# Side-chain substitutions in a minibinder against 8-oxo-dGTP diphosphatase

Target, an 8-oxo-dGTP diphosphatase from Actinomycetes: MTMSDNTHIITVVGAAIVSDGRVLCARRGAGRHLDGYWEFPGGKVEDGESQRQALRREIREELRCEITVGPLLRTSVQAYDFATISLSVFLCHLSEGSPTLTEHRTLLWLTPDEMRGLDWAPADREAAKLIITGSVSVTESDMNHPESPTTASVEDVRTTLARKEVPR

Starting minibinder, 72 residues: SPYEGETEEERHRRERLELARYMYPILERYGGPEAVKLLEAAIENPELMLEAYELYQEMKKRSYKLARAEQQ

The two are predicted to dock like this:
């Protein structure tokens, strides 16, 4: 019997939370693991929830703030041999409060150009690419902006990242 | 497969390794040595990866509660 049957689907959601042309990016790490992947915050959809309900719940639990969930950016389907994992990433805006660091090692507000240098988790790469390349606008006007900001130098990125770090 | 010469089984294993790297920090920190052993076995035995992934989700939920309590 083969193990290629992947009818078991696990639905996961993530939030690309935008503010002032920047996107909240999160990196996990357990103490001694500083090289974890970057991701959009979120989690698994539980029974009885819509995707949007799950996303608001996850952000309250994970970041202790409220969001308005906007349009779907991208659904990325990872068809593993044990199951199918479906990640849907939504554009979101803060509606109340500010993100607070809880489990993630680092939270950063980054422009699309600044996102380019991060090691994104495999499931998050497609949504991140849409933002990085300017295929999806993160400005507040109408999300239809055709161009990304120009690439900054490495030194400029480090200085900007230090200023944008979310307080613990 | 994006890797020339890679068999289908090799591709599946590589994909499980990438997922394992993603889950490892949470499982190590909150699930301890037994969770890490399960994850390592799941890389080689795809039947165990669903169990490892479910454990990861449970530990992730617990991590939010523990991090919140530590900040108070």
């Amino acid at each position: 019997m083969t193990m290629s049957d992947n009818t078991h689907i696990i639905t996961v959601v993530g939030a690309a939370i935008v503010s002032d042309g920047r996107v909240l990016c999160a990196r996990r790490g357990a103490g001694r693991h500083l090289d974890g992947y970057w991701e959009f915050p979120g989690g698994k959809v539980e029974d009885g929830e819509s995707q949007r309900q799950a996303l608001r719940r996850e952000i309250r639990e994970e970041l202790r703030c409220e969001i308005t969930v906007g349009p779907l950016l991208r659904t990325s389907v990872q068809a593993y041999d044990f199951a199918t994992i479906s990640l849907s990433v939504f554009l979101c805006h803060l509606s109340e409060g500010s993100p607070t660091l809880t489990e993630h090692r680092t939270l950063l507000w980054l422009t699309p150009d600044e996102m380019r240098g991060l090691d994104w988790a495999p499931a998050d790469r497609e949504a991140a690419k849409l933002i990085i390349t300017g295929s999806v606008s993160v400005t507040e006007s109408d999300m239809n902006h055709p161009e990304s900001p120009t690439t900054a130098s490495v030194e400029d990125v480090r200085t900007t990242l230090a200023r944008k770090e979310v307080p613990r | 497969s994006p890797y020339e010469g890679e068999t289908e089984e090799e591709r599946h294993r590589r994909e499980r390794l990438e997922l394992a790297r993603y889950m490892y920090p949470i499982l190590e920190r909150y699930g301890g040595p037994e969770a890490v052993k399960l994850l390592e076995a799941a890389i080689e035995n795809p039947e165990l990866m669903l169990e490892a992934y479910e454990l990861y989700q449970e530990m992730k939920k617990r991590s939010y509660k523990l991090a919140r309590a530590e900040q108070q």

The binder met the target through helices 1 and 3. The site combined a hydrophobic patch (target I10, Y80, F82 and I85) with many charged residues, including target R28, E39, K44, E61, R64 and D119. Every structure and binding effect described here was predicted by computation, and none was measured. Each variant was made from the best design at that point, called the parent, and compared with it.

## Helix 1 and the C-terminal contact

Substituting E to F at position 18 and Q to A at position 71 was predicted to be strongly unfavorable to binding. In the parent, binder E18 lay against target P122, and binder Q71 hydrogen-bonded to target R64. Neither new side chain could form hydrogen bonds, but the variant could not be placed reliably on the target, and the two effects were not separated.

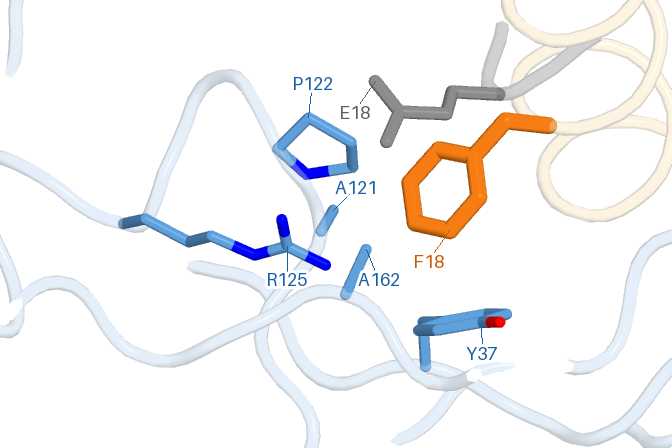
E to F at position 18, with the old side chain in gray, the new one in orange and target residues, including Y37, P122 and R125, in blue. Here and below, any dashes link polar atoms that lie close in one sampled model; a bond that most other predictions lack is treated as absent in the text.

The variant with E to P at position 18 and L to S at position 19 was classified by prediction as strongly affinity-reducing. Binder L19 had rested on target Y80 and F82, and the variant had no well-defined binding mode. Proline may have distorted helix 1, and the small, polar serine may have left those rings uncovered.

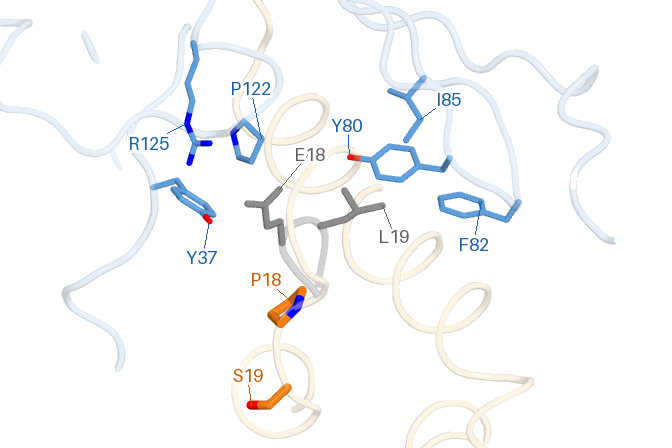
L to S at position 19 and E to P at position 18, overlaid on the parent's pose near target Y80, F82 and P122.

The binder with Q to L at position 71 alone was expected to bind far less avidly than the parent. No dependable complex emerged. Leucine could not reproduce the hydrogen bond to target R64, which suggested that this position suited a polar side chain.

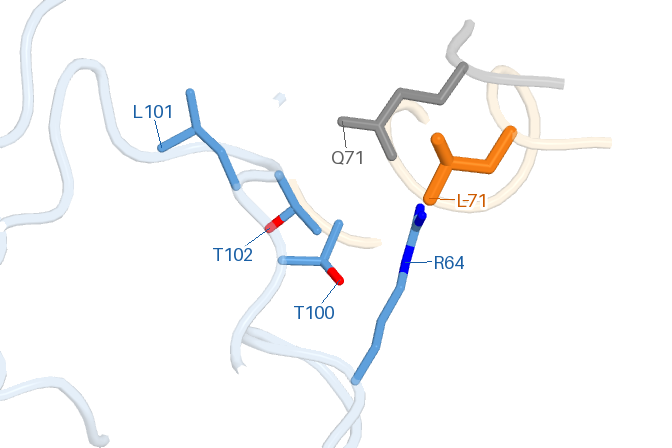
Q to L at position 71, overlaid on the parent's pose near target R64, T100, L101 and T102.

In the presence of I to V at position 26, predicted binding appeared enhanced. Both side chains packed against target R28, so the contacts did not explain the advantage of the smaller residue. This variant became the parent.

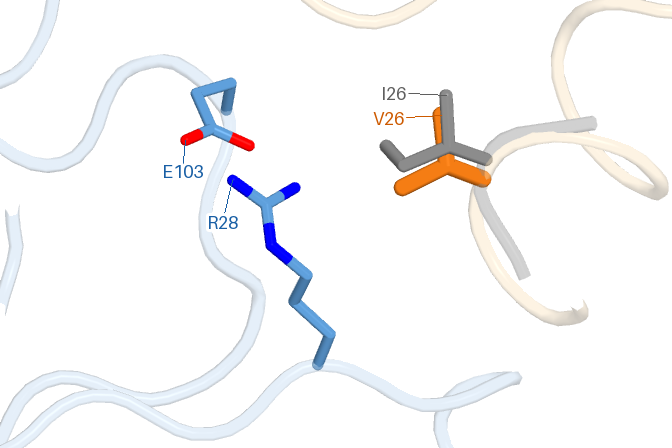
I to V at position 26, with target R28 and E103.

When placed in this parent, L to V at position 19 seemed unfavorable to modelled binding. Valine still touched target Y80 and F82, but being shorter and branched near the backbone, it probably fitted them less well. A salt bridge between binder E18 and target R125 also disappeared, and leucine was retained.

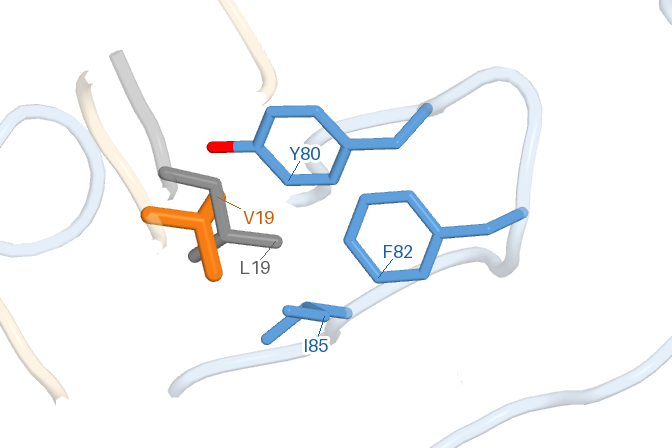
L to V at position 19, with target Y80, F82 and I85.

A variant combining G to N at position 5, E to Q at position 15, R to A at position 68 and Q to E at position 71 was computed to be roughly affinity-neutral. Binder position 5 stayed off the interface, and position 15 stayed on target Y80. Alanine removed a positive charge near target R64, while binder E71 formed a salt bridge to that arginine in place of hydrogen bonds to it and to the target L101 backbone. Losses, including the bridge from binder E18 to target R125, may have offset the improved charge pairing. The parent was kept.

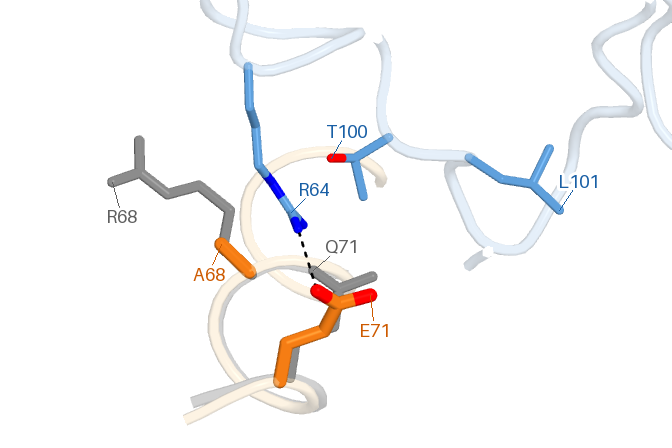
Q to E at position 71 and R to A at position 68, with target R64, T100 and L101.

## The surfaces around target R28 and Y80

The binder with E to K at position 15 and Y to D at position 56 was predicted to bind far more avidly than the parent. Binder K15 maintained the packing on target Y80 and added a hydrogen bond to the backbone of target A79. Where tyrosine had only grazed target R28, binder D56 formed a salt bridge, and binder Y22 gained hydrogen bonds to the same arginine. These polar contacts plausibly outweighed some packing lost elsewhere, although neither substitution was tested alone. Both were carried forward.

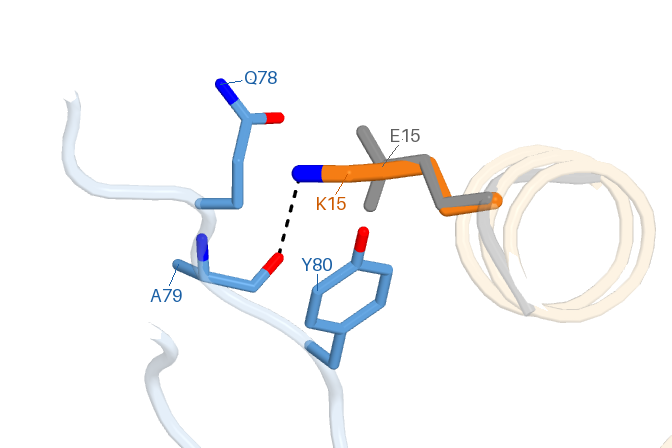
E to K at position 15, with target Q78, A79 and Y80.

With M to Y at position 23, computed binding appeared greatly diminished. Methionine had only brushed target R28, and tyrosine found no lasting partner. The binder shifted, losing a hydrogen bond from its Y22 to target R28 and the packing of its L19 and P25 on target I85 and H33, respectively. The bulky ring may have been incompatible with the parent's seating.

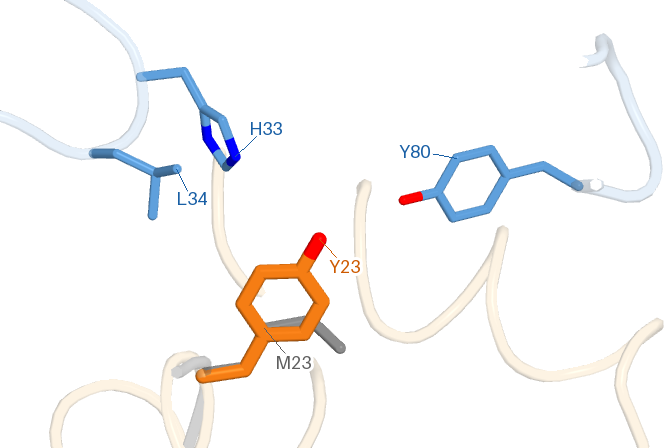
M to Y at position 23, with the parent overlaid on the variant's pose near target H33, L34 and Y80.

Together, R to A at position 29, L to I at position 50, Q to L at position 57 and Q to N at position 71 seemed highly unfavorable to predicted binding. Binder R29 had been near the like-charged target R32, while binder L50 and Q57 had packed on target H8 and K44. The shorter asparagine may have failed to reach target R64 and L101, but without a reliable complex the cause remained unassigned.

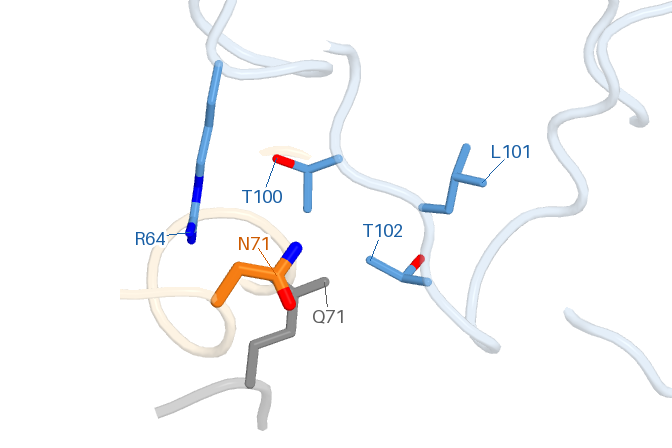
Q to N at position 71, overlaid on the parent's pose near target R64, T100, L101 and T102.

The substitution E to D at position 44 was classified as about neutral for predicted affinity. This helix 2 position made no persistent target contact with either acid, and the charge was conserved. Several contacts changed elsewhere with little net effect, and the substitution was not adopted.

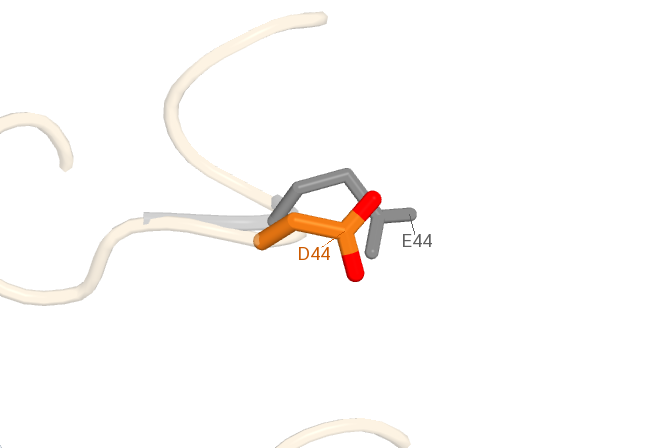
E to D at position 44, with no target residue close enough to be drawn.

The binder with K to V at position 15, R to L at position 21, P to H at position 25 and Y to M at position 53 was expected to bind much less avidly than the parent. Binder R21 had formed a salt bridge with target D119 and hydrogen bonds to target Y37 and the D35 backbone, none of which a leucine side chain could supply. The other substitutions altered residues resting on target Y80, R28, H33, I10 and I85. The variant's placement was uncertain, and any of the four could have contributed.

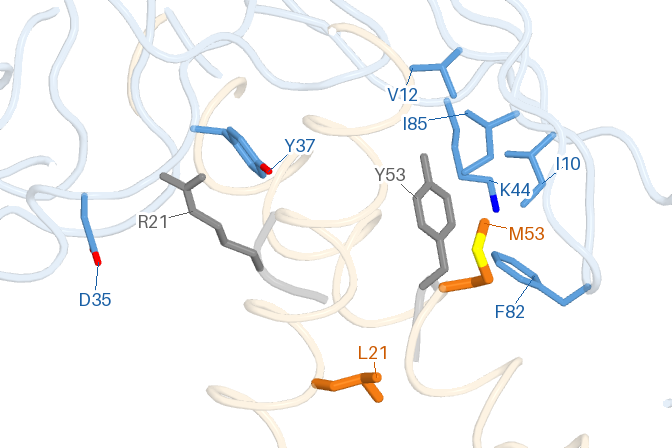
R to L at position 21 and Y to M at position 53, overlaid on the parent's pose near target I10, D35, Y37 and I85.

## Helix 3 and the hydrophobic patch

In the presence of S to N at position 1, Q to F at position 57, R to L at position 62 and R to E at position 68, modelled binding appeared enhanced. Binder F57 kept the contact with target K44 and also reached the hydrophobic target I10. Binder E68 still lay against target R64, now without a like charge, and positions 1 and 62 remained off the interface. Added nonpolar packing and reduced repulsion were both plausible causes, though neither was isolated. All four substitutions entered the parent.

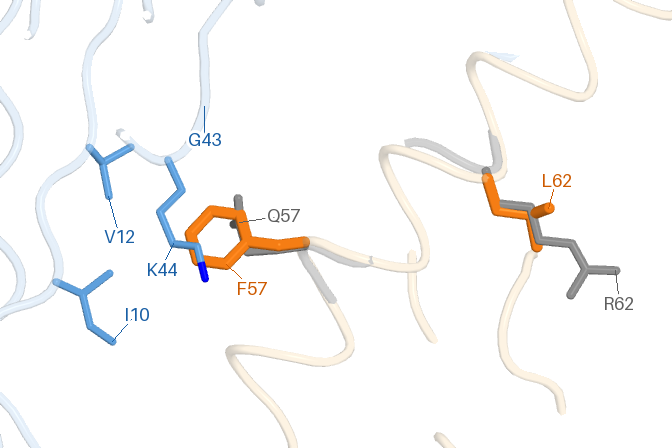
Q to F at position 57 and R to L at position 62, with target I10, V12, G43 and K44.

In this new parent, K to R at position 61 seemed inconsequential for predicted binding. Lysine had paired with target E58 and E61, whereas arginine paired only with the latter, and both lay near the positive target R57. A new salt bridge from binder E28 to target R32 may have compensated. Lysine was kept.

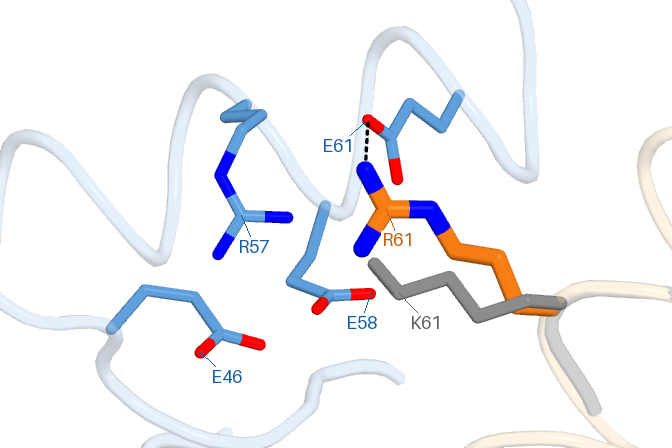
K to R at position 61, with target E46, R57, E58 and E61.

The variant with K to Q at position 15 was computed to be essentially affinity-neutral. Glutamine still packed on target Y80 but lost the hydrogen bond to the target A79 backbone. That bond therefore seemed dispensable, which pointed indirectly to binder D56 as a source of the earlier large gain. The parent was unchanged.

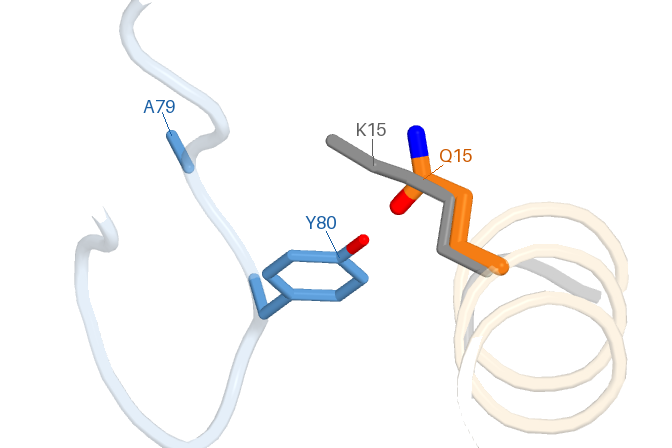
K to Q at position 15, with target A79 and Y80.

The binder with L to K at position 19 and P to H at position 25 was predicted to bind far less avidly than the parent. It adopted no trustworthy orientation on the target. Lysine would have brought a charge against target Y80 and F82, and histidine a larger ring where proline had met target R28. Either could have disrupted the fit.

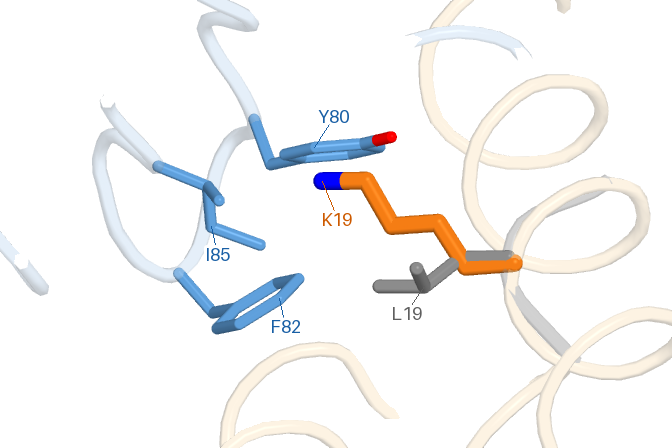
L to K at position 19, overlaid on the parent's pose near target Y80, F82 and I85.

## The pocket at target E39 and the loops at R64 and H104

With Y to M at position 22, D to A at position 56, F to Y at position 57 and E to D at position 70, predicted binding appeared sharply diminished. Binder M22 retained a backbone hydrogen bond to target R28 and much of the packing, but lacked tyrosine's side-chain hydrogen bonds to target R28 and E39. Binder A56 lost the salt bridge to target R28, and binder D70 and Y30 both lost hold of target H104. New hydrogen bonds from binder Y57 to target E46 and E58 apparently did not make up for these combined losses.

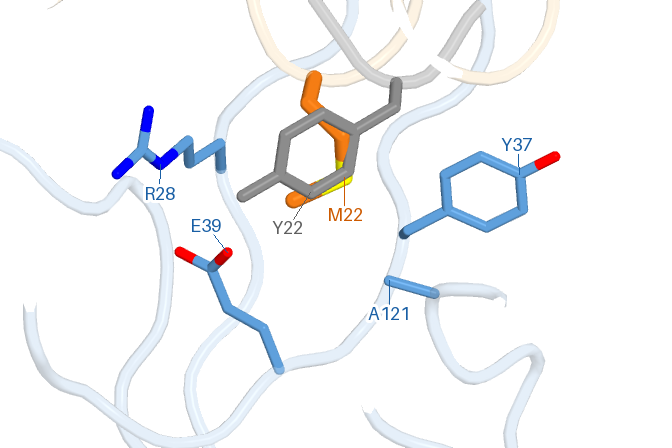
Y to M at position 22, with target R28, Y37, E39 and A121.

The combination of L to F at position 19, Y to R at position 22, E to Q at position 28 and E to Y at position 70 seemed very unfavorable to computed binding. No credible complex was obtained. Arginine at position 22 may have been repelled by target R28, although phenylalanine could also have crowded target Y80 and F82, and binder E70 was no longer available to bond with target H104. Binder E28 had made no stable contact.

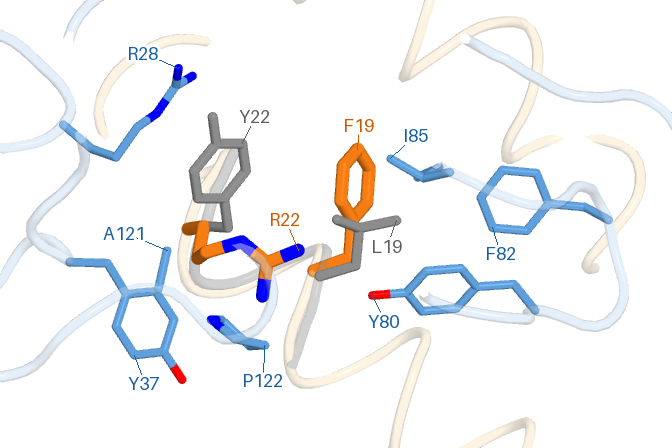
Y to R at position 22 and L to F at position 19, overlaid on the parent's pose near target R28, Y37, Y80 and F82.

The single substitution Q to E at position 71 was classified by prediction as about affinity-neutral. In this parent glutamine only skimmed target R64 and T100, whereas glutamate formed a salt bridge with the arginine. Such a bridge at the end of a helix may have been too exposed to water to add much, and the substitution was not kept.

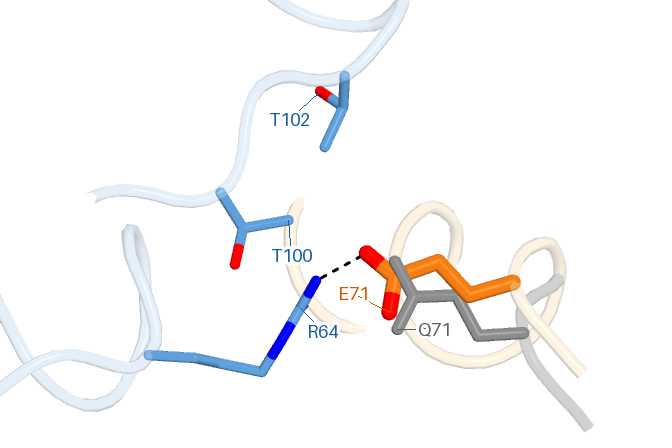
Q to E at position 71, with target R64, T100 and T102.

The binder with Y to R at position 22, E to N at position 28, F to L at position 57 and A to V at position 67 was expected to bind far less avidly than the parent. Its position on the target was unresolved. Arginine again replaced the tyrosine that bonded to target R28 and E39, a plausible but unisolated cause. The variant also lacked the ring that had covered target I10 and K44, and carried extra bulk where alanine had fitted against target T102 and H104.

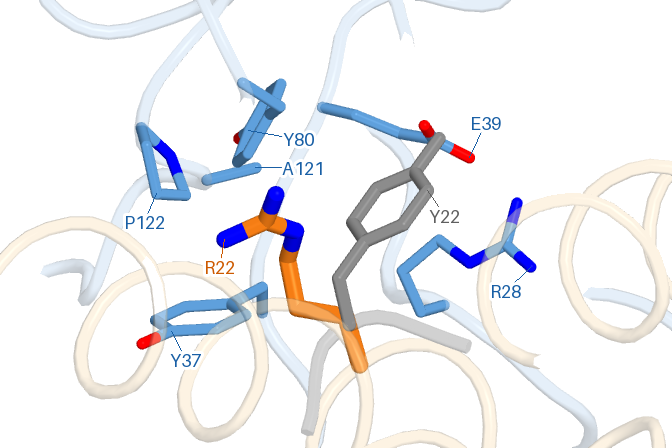
Y to R at position 22, overlaid on the parent's pose near target R28, Y37 and E39.

## The interface as a whole

The best design carried S to N at position 1, E to K at position 15, I to V at position 26, Y to D at position 56, Q to F at position 57, R to L at position 62 and R to E at position 68. It was predicted to bind far better than the starting design, and its interface was modelled with confidence.

Final sequence: NPYEGETEEERHRRKRLELARYMYPVLERYGGPEAVKLLEAAIENPELMLEAYELDFEMKKLSYKLAEAEQQ

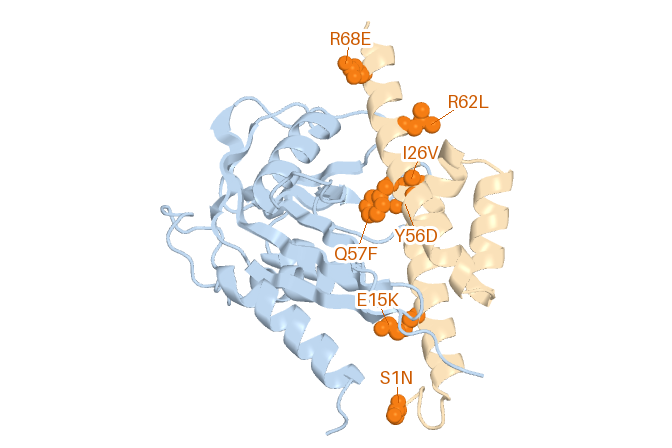
The whole final complex, with the target in pale blue, the binder in pale orange and side chains that differ from the start as orange spheres.

The predictions favored a binder that surrounded target R28 with complementary groups: tyrosine at position 22, which also bonded to target E39, an acid at position 56, and valine in preference to isoleucine at position 26. On the hydrophobic patch they favored leucine at position 19 against target Y80 and F82, with aromatic residues at positions 53 and 57 over target I10. Binder R21 paired with target D119, a basic residue at position 61 with target E61, and binder Y30 and E70 with target H104. Support for positions 21, 22, 53, 56, 57 and 70 came only from combined substitutions, and position 30 was never varied.

Near target R64, the predictions accepted glutamine or glutamate at position 71, and the best design had no positive charge at position 68. Position 15 accepted lysine or glutamine against target Y80. The clearest choices to avoid, each predicted to weaken binding on its own, were leucine at position 71, tyrosine at position 23 and, less severely, valine at position 19. Combined variants also argued against proline at position 18, polar or charged residues at position 19, and replacement of binder R21 or Y22.